# Nanobody substitutions against Cas2

The target is the CRISPR-associated endoribonuclease Cas2: MYIVLVYDVNVKRVDKVRKYLKKHLNWVQNSVLEGKVTKAELRRIKTKIKDIINPEEDSILIYKVRTPQYIERTEIGQTKGNKNKII

The starting nanobody, numbered sequentially along its chain: QVQLQESGGGLVQPGGSLRLSCAASGDFSSSFPVGWYRQAPGHQRELVAVKITERVTLYTESVKGRFTISRDNARKMVYLQMNSLKPEDTAVYYCNAHRWRSGGRPSYDSDYWGQGTQVTVSS

Modelled complex:
Amino acid sequence: MYIVLVYDVNVKRVDKVRKYLKKHLNWVQNSVLEGKVTKAELRRIKTKIKDIINPEEDSILIYKVRTPQYIERTEIGQTKGNKNKII
Amino acid sequence: QVQLQESGGGLVQPGGSLRLSCAASGDFSSSFPVGWYRQAPGHQRELVAVKITERVTLYTESVKGRFTISRDNARKMVYLQMNSLKPEDTAVYYCNAHRWRSGGRPSYDSDYWGQGTQVTVSS
């Protein structure tokens, strides 16, 4: 599967997040990375990010492109109050 | 509060075109991502197009080359130009905007949705 990931992470943690993500994804621009990942790799990325970030301050959006039909969006972190916008 | 209002839906023949508009009101900023989703009866809502940044845009494969998302920051408008419409494009189309907030702010919705506009492509 192909993903595009965008993040807004506090400066205290951003270098650790960026260094980890660059092991798995290609840099597109500031705060944006993309690339092909397996389902297992995506699970590991989500788990590692949850260990690094502070969900009160930090937020990460992952757009997952599923060929042939759908793009899904997932947010890790600051999603309180409205994370049920998926149908 | 931010409110989104879609317009421009309607009935169109296959091969035709429509332009959907999304007007923001309230304290909506020029924040990203902004995008369009659609939902046909009996189906889950699916992403159609999203501007993740000014430079990074995604389209679902079935609309690539036919649909174009654009944004007018001065007017706080998001558009979806839909060309070469097909019966499978029939759905309610929803505008969506995501608000980034770092630090301190009370927890409000991070996503804003319009009420939707119906697009019907008759066979």

All structures here are computed rather than measured, so read every effect on binding as a prediction.

## CDR3 and CDR2 contacts

Round 1 makes R101K and D109N, and honestly, this mutant looks like an improvement in predicted binding. Both old CDR3 residues only graze the target. In a shifted pose, Lys101 hydrogen-bonds to the backbone of target Pro55 and packs against Glu56 and Glu57, while binder Asn109 hydrogen-bonds to target Ser59. Adding a lysine contact and removing a negative charge plausibly suit this acidic patch. Both carry forward.

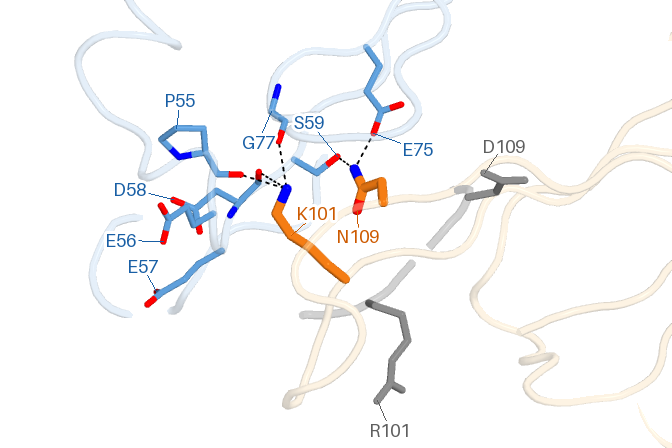
R101K and D109N near target Pro55, Glu56, Glu57 and Ser59, with old side chains gray, new ones orange and target residues blue. Only one of the repeated predictions is pictured each time, with dashes for its possible hydrogen bonds; some don't hold up in repeat predictions, and the text doesn't count them.

Round 2 tries R55S and W100H, a variant predicted to bind less avidly than the best design so far. The binder shifts, and Ser55 trades packing on target Gln29 for a backbone hydrogen bond with Thr74. Binder Trp100 covers target Val6, Asp8, Ser59 and Leu61, whereas histidine just brushes Asp8, probably too small to replace it.

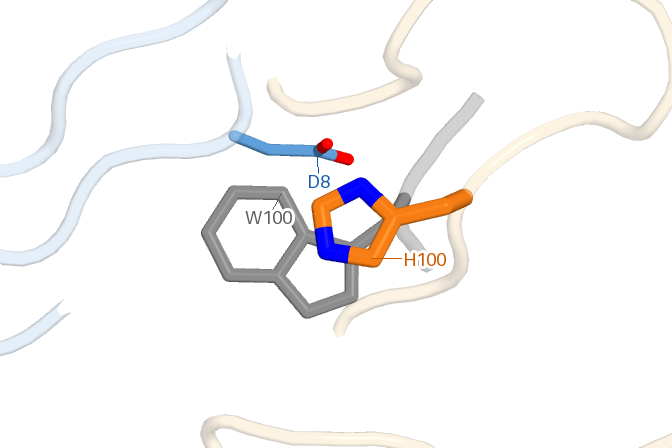
W100H beside target Asp8, with the old binder laid onto the new pose.

In round 3, with V56T and Y59K in place, the binder is predicted to hold more loosely. The pose moves, and binder position 56 leaves target Gln29 and Val32 for Arg73. Lys59 gains a salt bridge to target Glu72 and a backbone bond to Tyr70, but binder Ile52 and Leu58 both lose target Val4. That hydrophobic packing may be worth more than the new polar contacts.

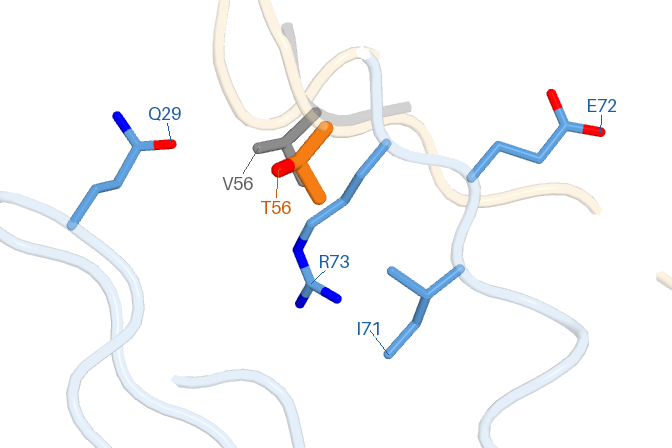
V56T with target Gln29, Glu72 and Arg73, the old binder overlaid on the new pose.

Round 4 brings L58I and N109L, which look like a big step backward in modeled binding. Ile58 keeps target Val4 and Ile71 but misses Tyr63, perhaps because it branches closer to the backbone. Leu109 cannot make the side-chain hydrogen bond to target Ser59, and the shifted binder also loses its Val56 contacts.

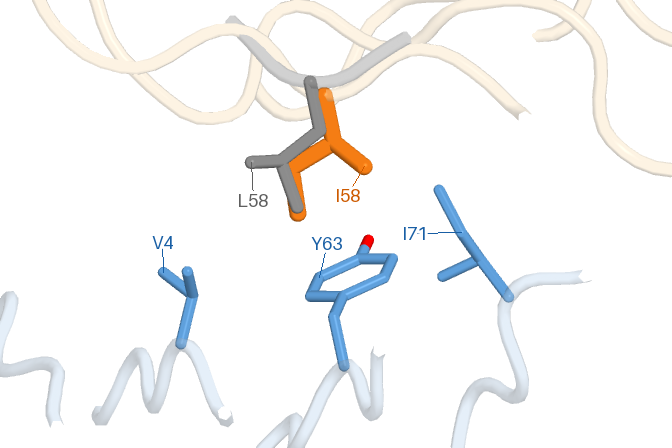
L58I among target Val4, Tyr63 and Ile71.

Round 5 tests K101N and D111Q, and this variant is expected to bind less tightly than the best design so far. Binder position 111 has no steady contact on either side of the change. As the pose shifts, the shorter, neutral Asn101 loses lysine's contacts with target Pro55, Glu56 and Glu57, making it the likelier culprit.

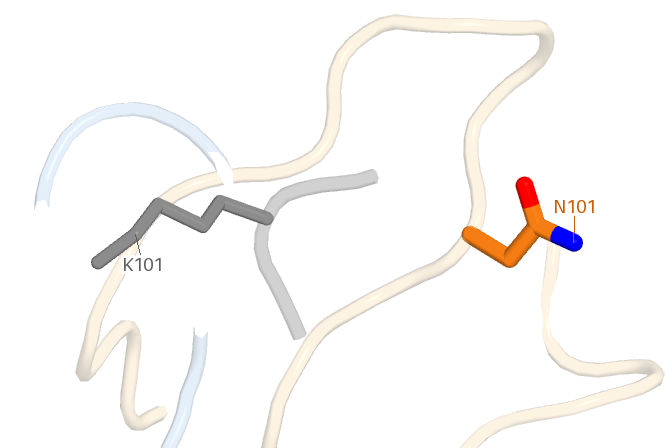
K101N with the old binder overlaid on the new pose and no target residue close enough to draw.

## Position 56 and the CDR3 loop

Once V56Y and S110Y go in for round 6, the binder is predicted to grip more tightly. Valine's packing on target Gln29 and Val32 gives way to tyrosine's on Val4, Val28 and Glu34, plus a hydrogen bond to Glu34. A ring with a polar tip seems suited to this mixed surface. Tyr110 only skims target Asn82, while binder Lys101 gains a salt bridge to target Glu75. Both substitutions stay, their separate effects unknown.

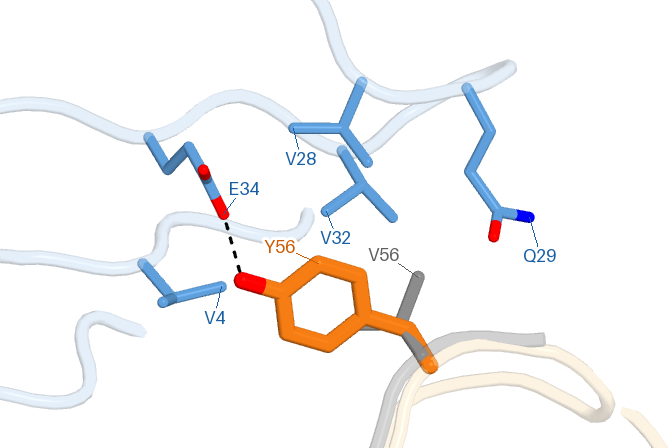
V56Y with target Val4, Val28, Gln29, Val32 and Glu34.

Round 7 pairs S102R with S107F, and frankly, the prediction looks like a step backward. Binder Ser102 hydrogen-bonds to target Asp8, but here arginine merely packs against it, and Phe107 hardly reaches target Glu56. The pose shifts and binder Lys101 loses its bonds to target Pro55 and Glu75, which may explain the drop.

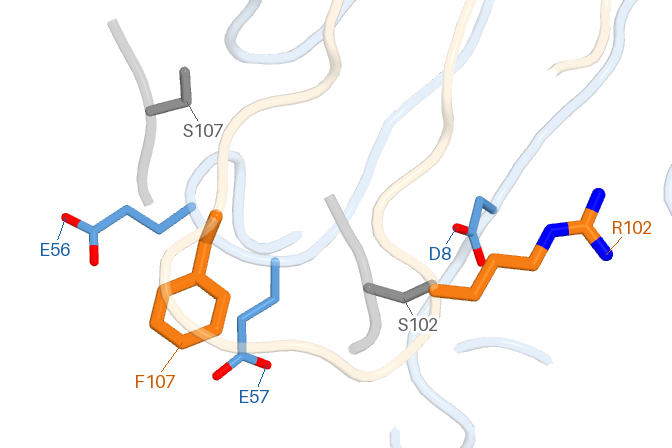
S102R and S107F near target Asp8, Glu56 and Glu57.

Round 8's Y108H and Y110F variant is predicted to bind less avidly than the best design so far. Where the tyrosines barely meet the target, both new rings pack on its Lys80, which also gains backbone bonds from binder residues 109 and 111. The apparent price is Lys101's bonds to target Pro55 and Glu75, and Tyr56's packing on target Glu34.

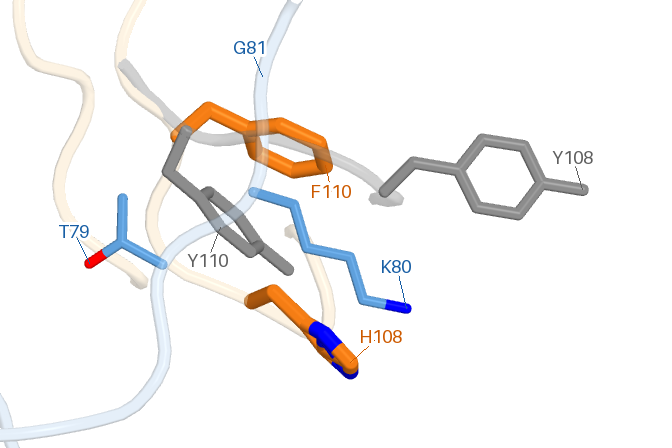
Y108H and Y110F near target Thr79, Lys80 and Gly81, with the old binder overlaid on the new pose.

## The target's strands

With I52L and W100V in round 9, the modeled binder holds more loosely. Leu52 keeps target Val6 and Tyr63 but drops Val4. The small Val100 retains none of tryptophan's contacts, and in the shifted pose binder Lys101 loses target Pro55, Glu57 and Glu75. Trp100 may help position its neighbor.

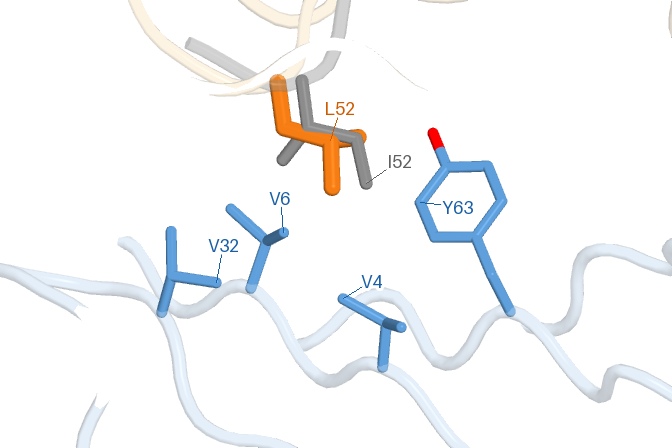
I52L among target Val4, Val6, Val32 and Tyr63.

Round 10 combines N96H and W100R, which look like a major setback for predicted binding. His96 loses asparagine's hydrogen bond to target Arg73. Arg100 forms a salt bridge with target Asp8 but gives up Val6, Ser59 and Leu61, and binder Lys101 again loses contacts as the pose moves. Charge pairing seems a poor substitute for a broad ring.

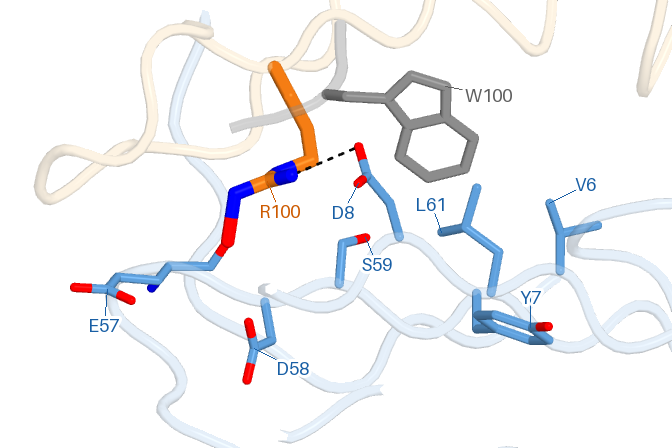
W100R with target Val6, Asp8, Ser59 and Leu61.

Round 11 tries H98R and N109P, a variant computed to bind far less avidly than the best design so far. Arg98 keeps histidine's packing on target Leu61 and pairs with Glu75, but sits near the like-charged Arg73. Binder position 109 trades packing on target Lys85 for a backbone bond with Lys80. Binder Lys101 loses its own bridge to Glu75, so repulsion and competition are both plausible.

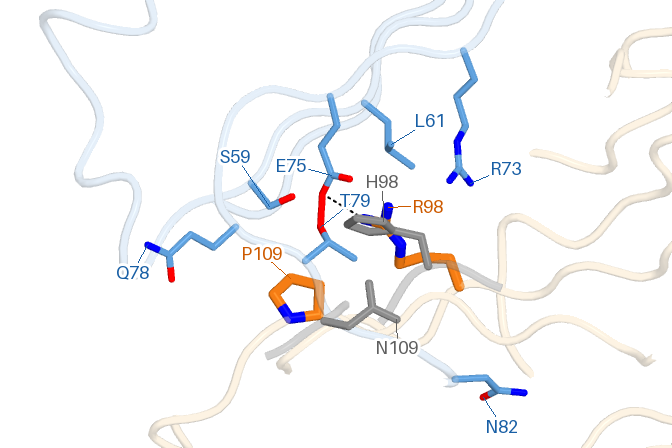
H98R and N109P with target Leu61, Arg73, Glu75 and Asn82.

Put in L58Y and S102A for round 12, and the binder is predicted to hold much more loosely. The pose shifts, with Tyr58 on target Ile71 instead of leucine's partners Val4 and Tyr63, suggesting a poor fit for the larger ring. Ala102 lacks the hydroxyl to bond with target Asp8, and binder Leu47 also loses target Tyr63.

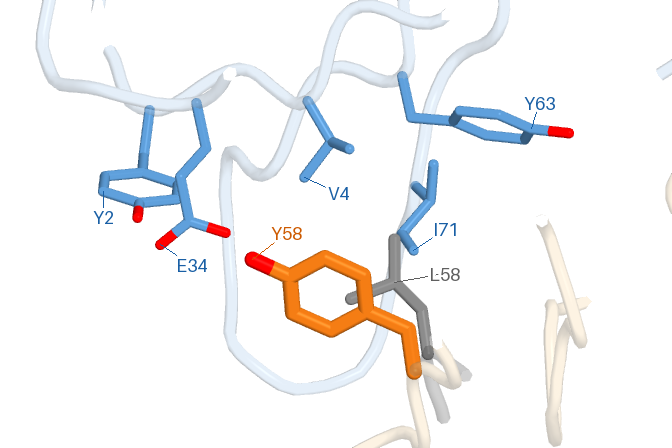
L58Y with target Val4, Tyr63 and Ile71.

## CDR3 and the neighboring loops

Round 13 makes H98Y and S102R, and this mutant looks like a step forward in predicted binding. Tyr98 extends histidine's packing on target Leu61 to Ser59 and Glu75, hydrogen-bonding to Glu75 without placing a positive charge near Arg73. Arg102 now forms a salt bridge with target Asp8 and a backbone bond with Glu57. It makes neither in round 7, so its value probably depends on its neighbors. Both carry forward.

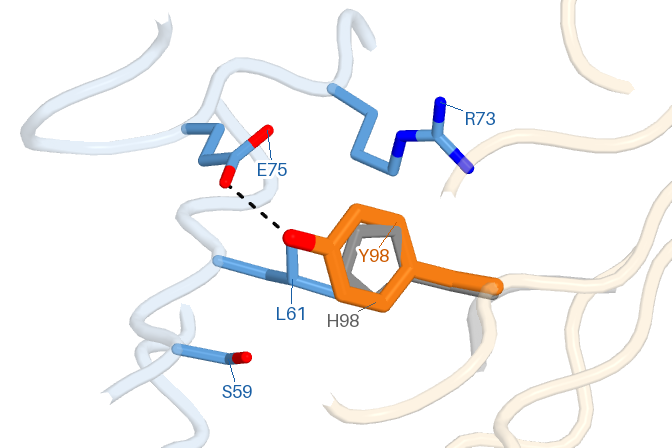
H98Y with target Ser59, Leu61, Arg73 and Glu75.

Round 14's P33V and G104R variant is predicted to bind far more weakly than the best design so far. Binder position 33 only grazes target Leu61 and Tyr63 either way, and Arg104 just brushes target Glu56, so their contacts explain little. Replacing proline and glycine may reshape the loops: the pose shifts, and binder Tyr98 and Lys101 both lose contacts with target Ser59.

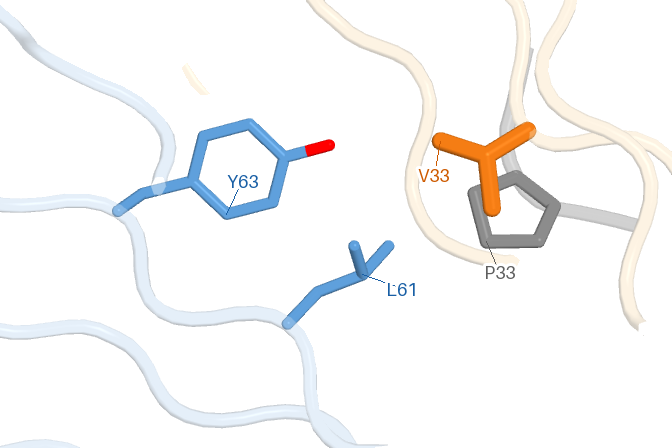
P33V beside target Leu61 and Tyr63.

With T53D and W100F in round 15, predicted binding loosens. Asp53 keeps threonine's hydrogen bond to target Gln29 but not its packing. Phe100 holds target Asp8 and Ser59 while losing Val6, Tyr7 and Leu61, which suggests that a single ring covers too little.

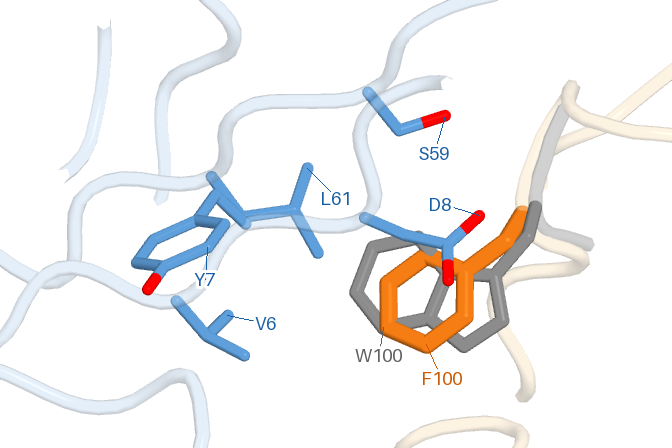
W100F with target Val6, Tyr7, Asp8, Ser59 and Leu61.

Round 16 tests N96E and Y98L, and honestly, the model makes this look like a large step backward. Despite its opposite charge, Glu96 does not retain asparagine's bond to target Arg73. Leu98 barely reaches target Leu61 and has no hydroxyl for Glu75. In the shifted pose, binder Lys101 loses several contacts too.

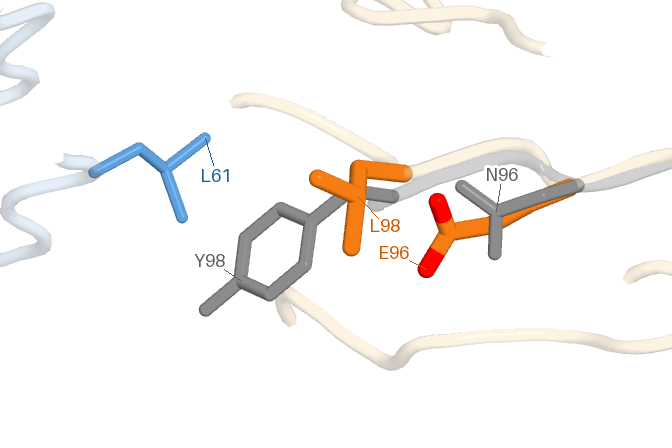
Y98L and N96E with target Leu61, the old binder overlaid on the new pose.

Round 17 combines W100R and G104R, a variant expected to bind far less avidly than the best design so far. Arg100 keeps only target Asp8 from tryptophan's footprint, and Arg104, like glycine, finds no steady partner. The binder shifts, and its Tyr98 loses packing on target Ser59 and Glu75, consistent with Trp100 supporting the loop.

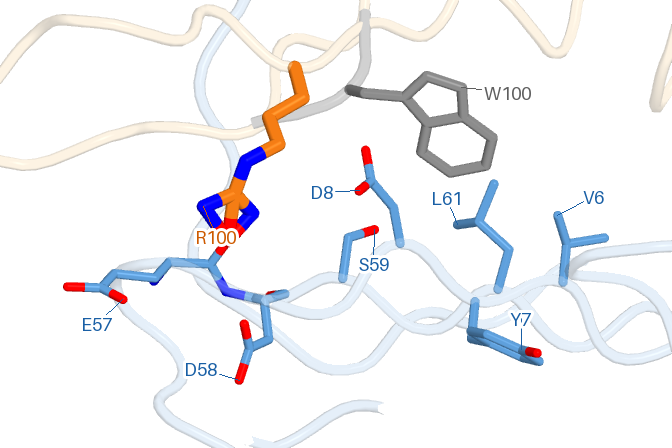
W100R with target Val6, Tyr7, Asp8, Ser59 and Leu61.

## The whole interface

The overall best design comes from round 13 and carries V56Y, H98Y, R101K, S102R, D109N and S110Y. It is predicted to bind far better than the start, with moderate confidence in the modeled interface.

Its sequence is: QVQLQESGGGLVQPGGSLRLSCAASGDFSSSFPVGWYRQAPGHQRELVAVKITERYTLYTESVKGRFTISRDNARKMVYLQMNSLKPEDTAVYYCNAYRWKRGGRPSYNYDYWGQGTQVTVSS

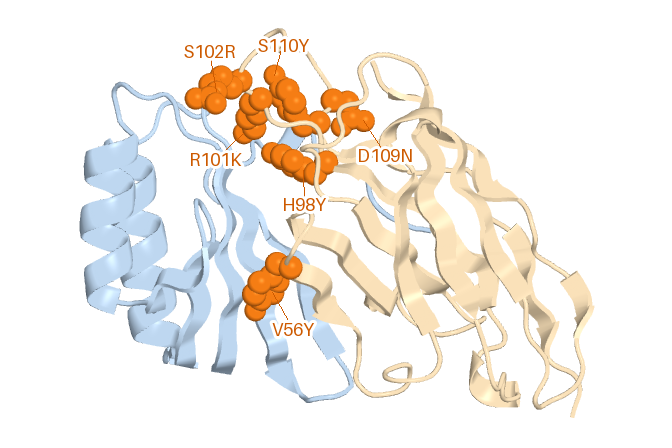
The final complex, with the target pale blue, the binder pale orange and side chains that differ from the start as orange spheres.

The predictions favor hydrophobic cover of the target's strands. Binder Leu47, Val50, Ile52 and Leu58 pack around target Tyr63, and Trp100 spans target Val6, Tyr7, Asp8, Ser59 and Leu61. Tyrosines at binder positions 56 and 98 combine packing with hydrogen bonds to target Glu34 and Glu75.

Around that core, they favor well-placed polar groups: binder Lys101 at the target's acidic loop and Glu75, Arg102 at target Asp8, Asn96 at target Arg73, and Thr53 at target Gln29.

Since the substitutions come in pairs, individual blame remains an inference. Still, the predictions argue against replacing binder Trp100, reshaping Leu58, putting a positive charge at position 98, or changing Gly104 to arginine. Above all, they disfavor picking up peripheral contacts, such as target Lys80, at the expense of the strand packing or Lys101's bonds.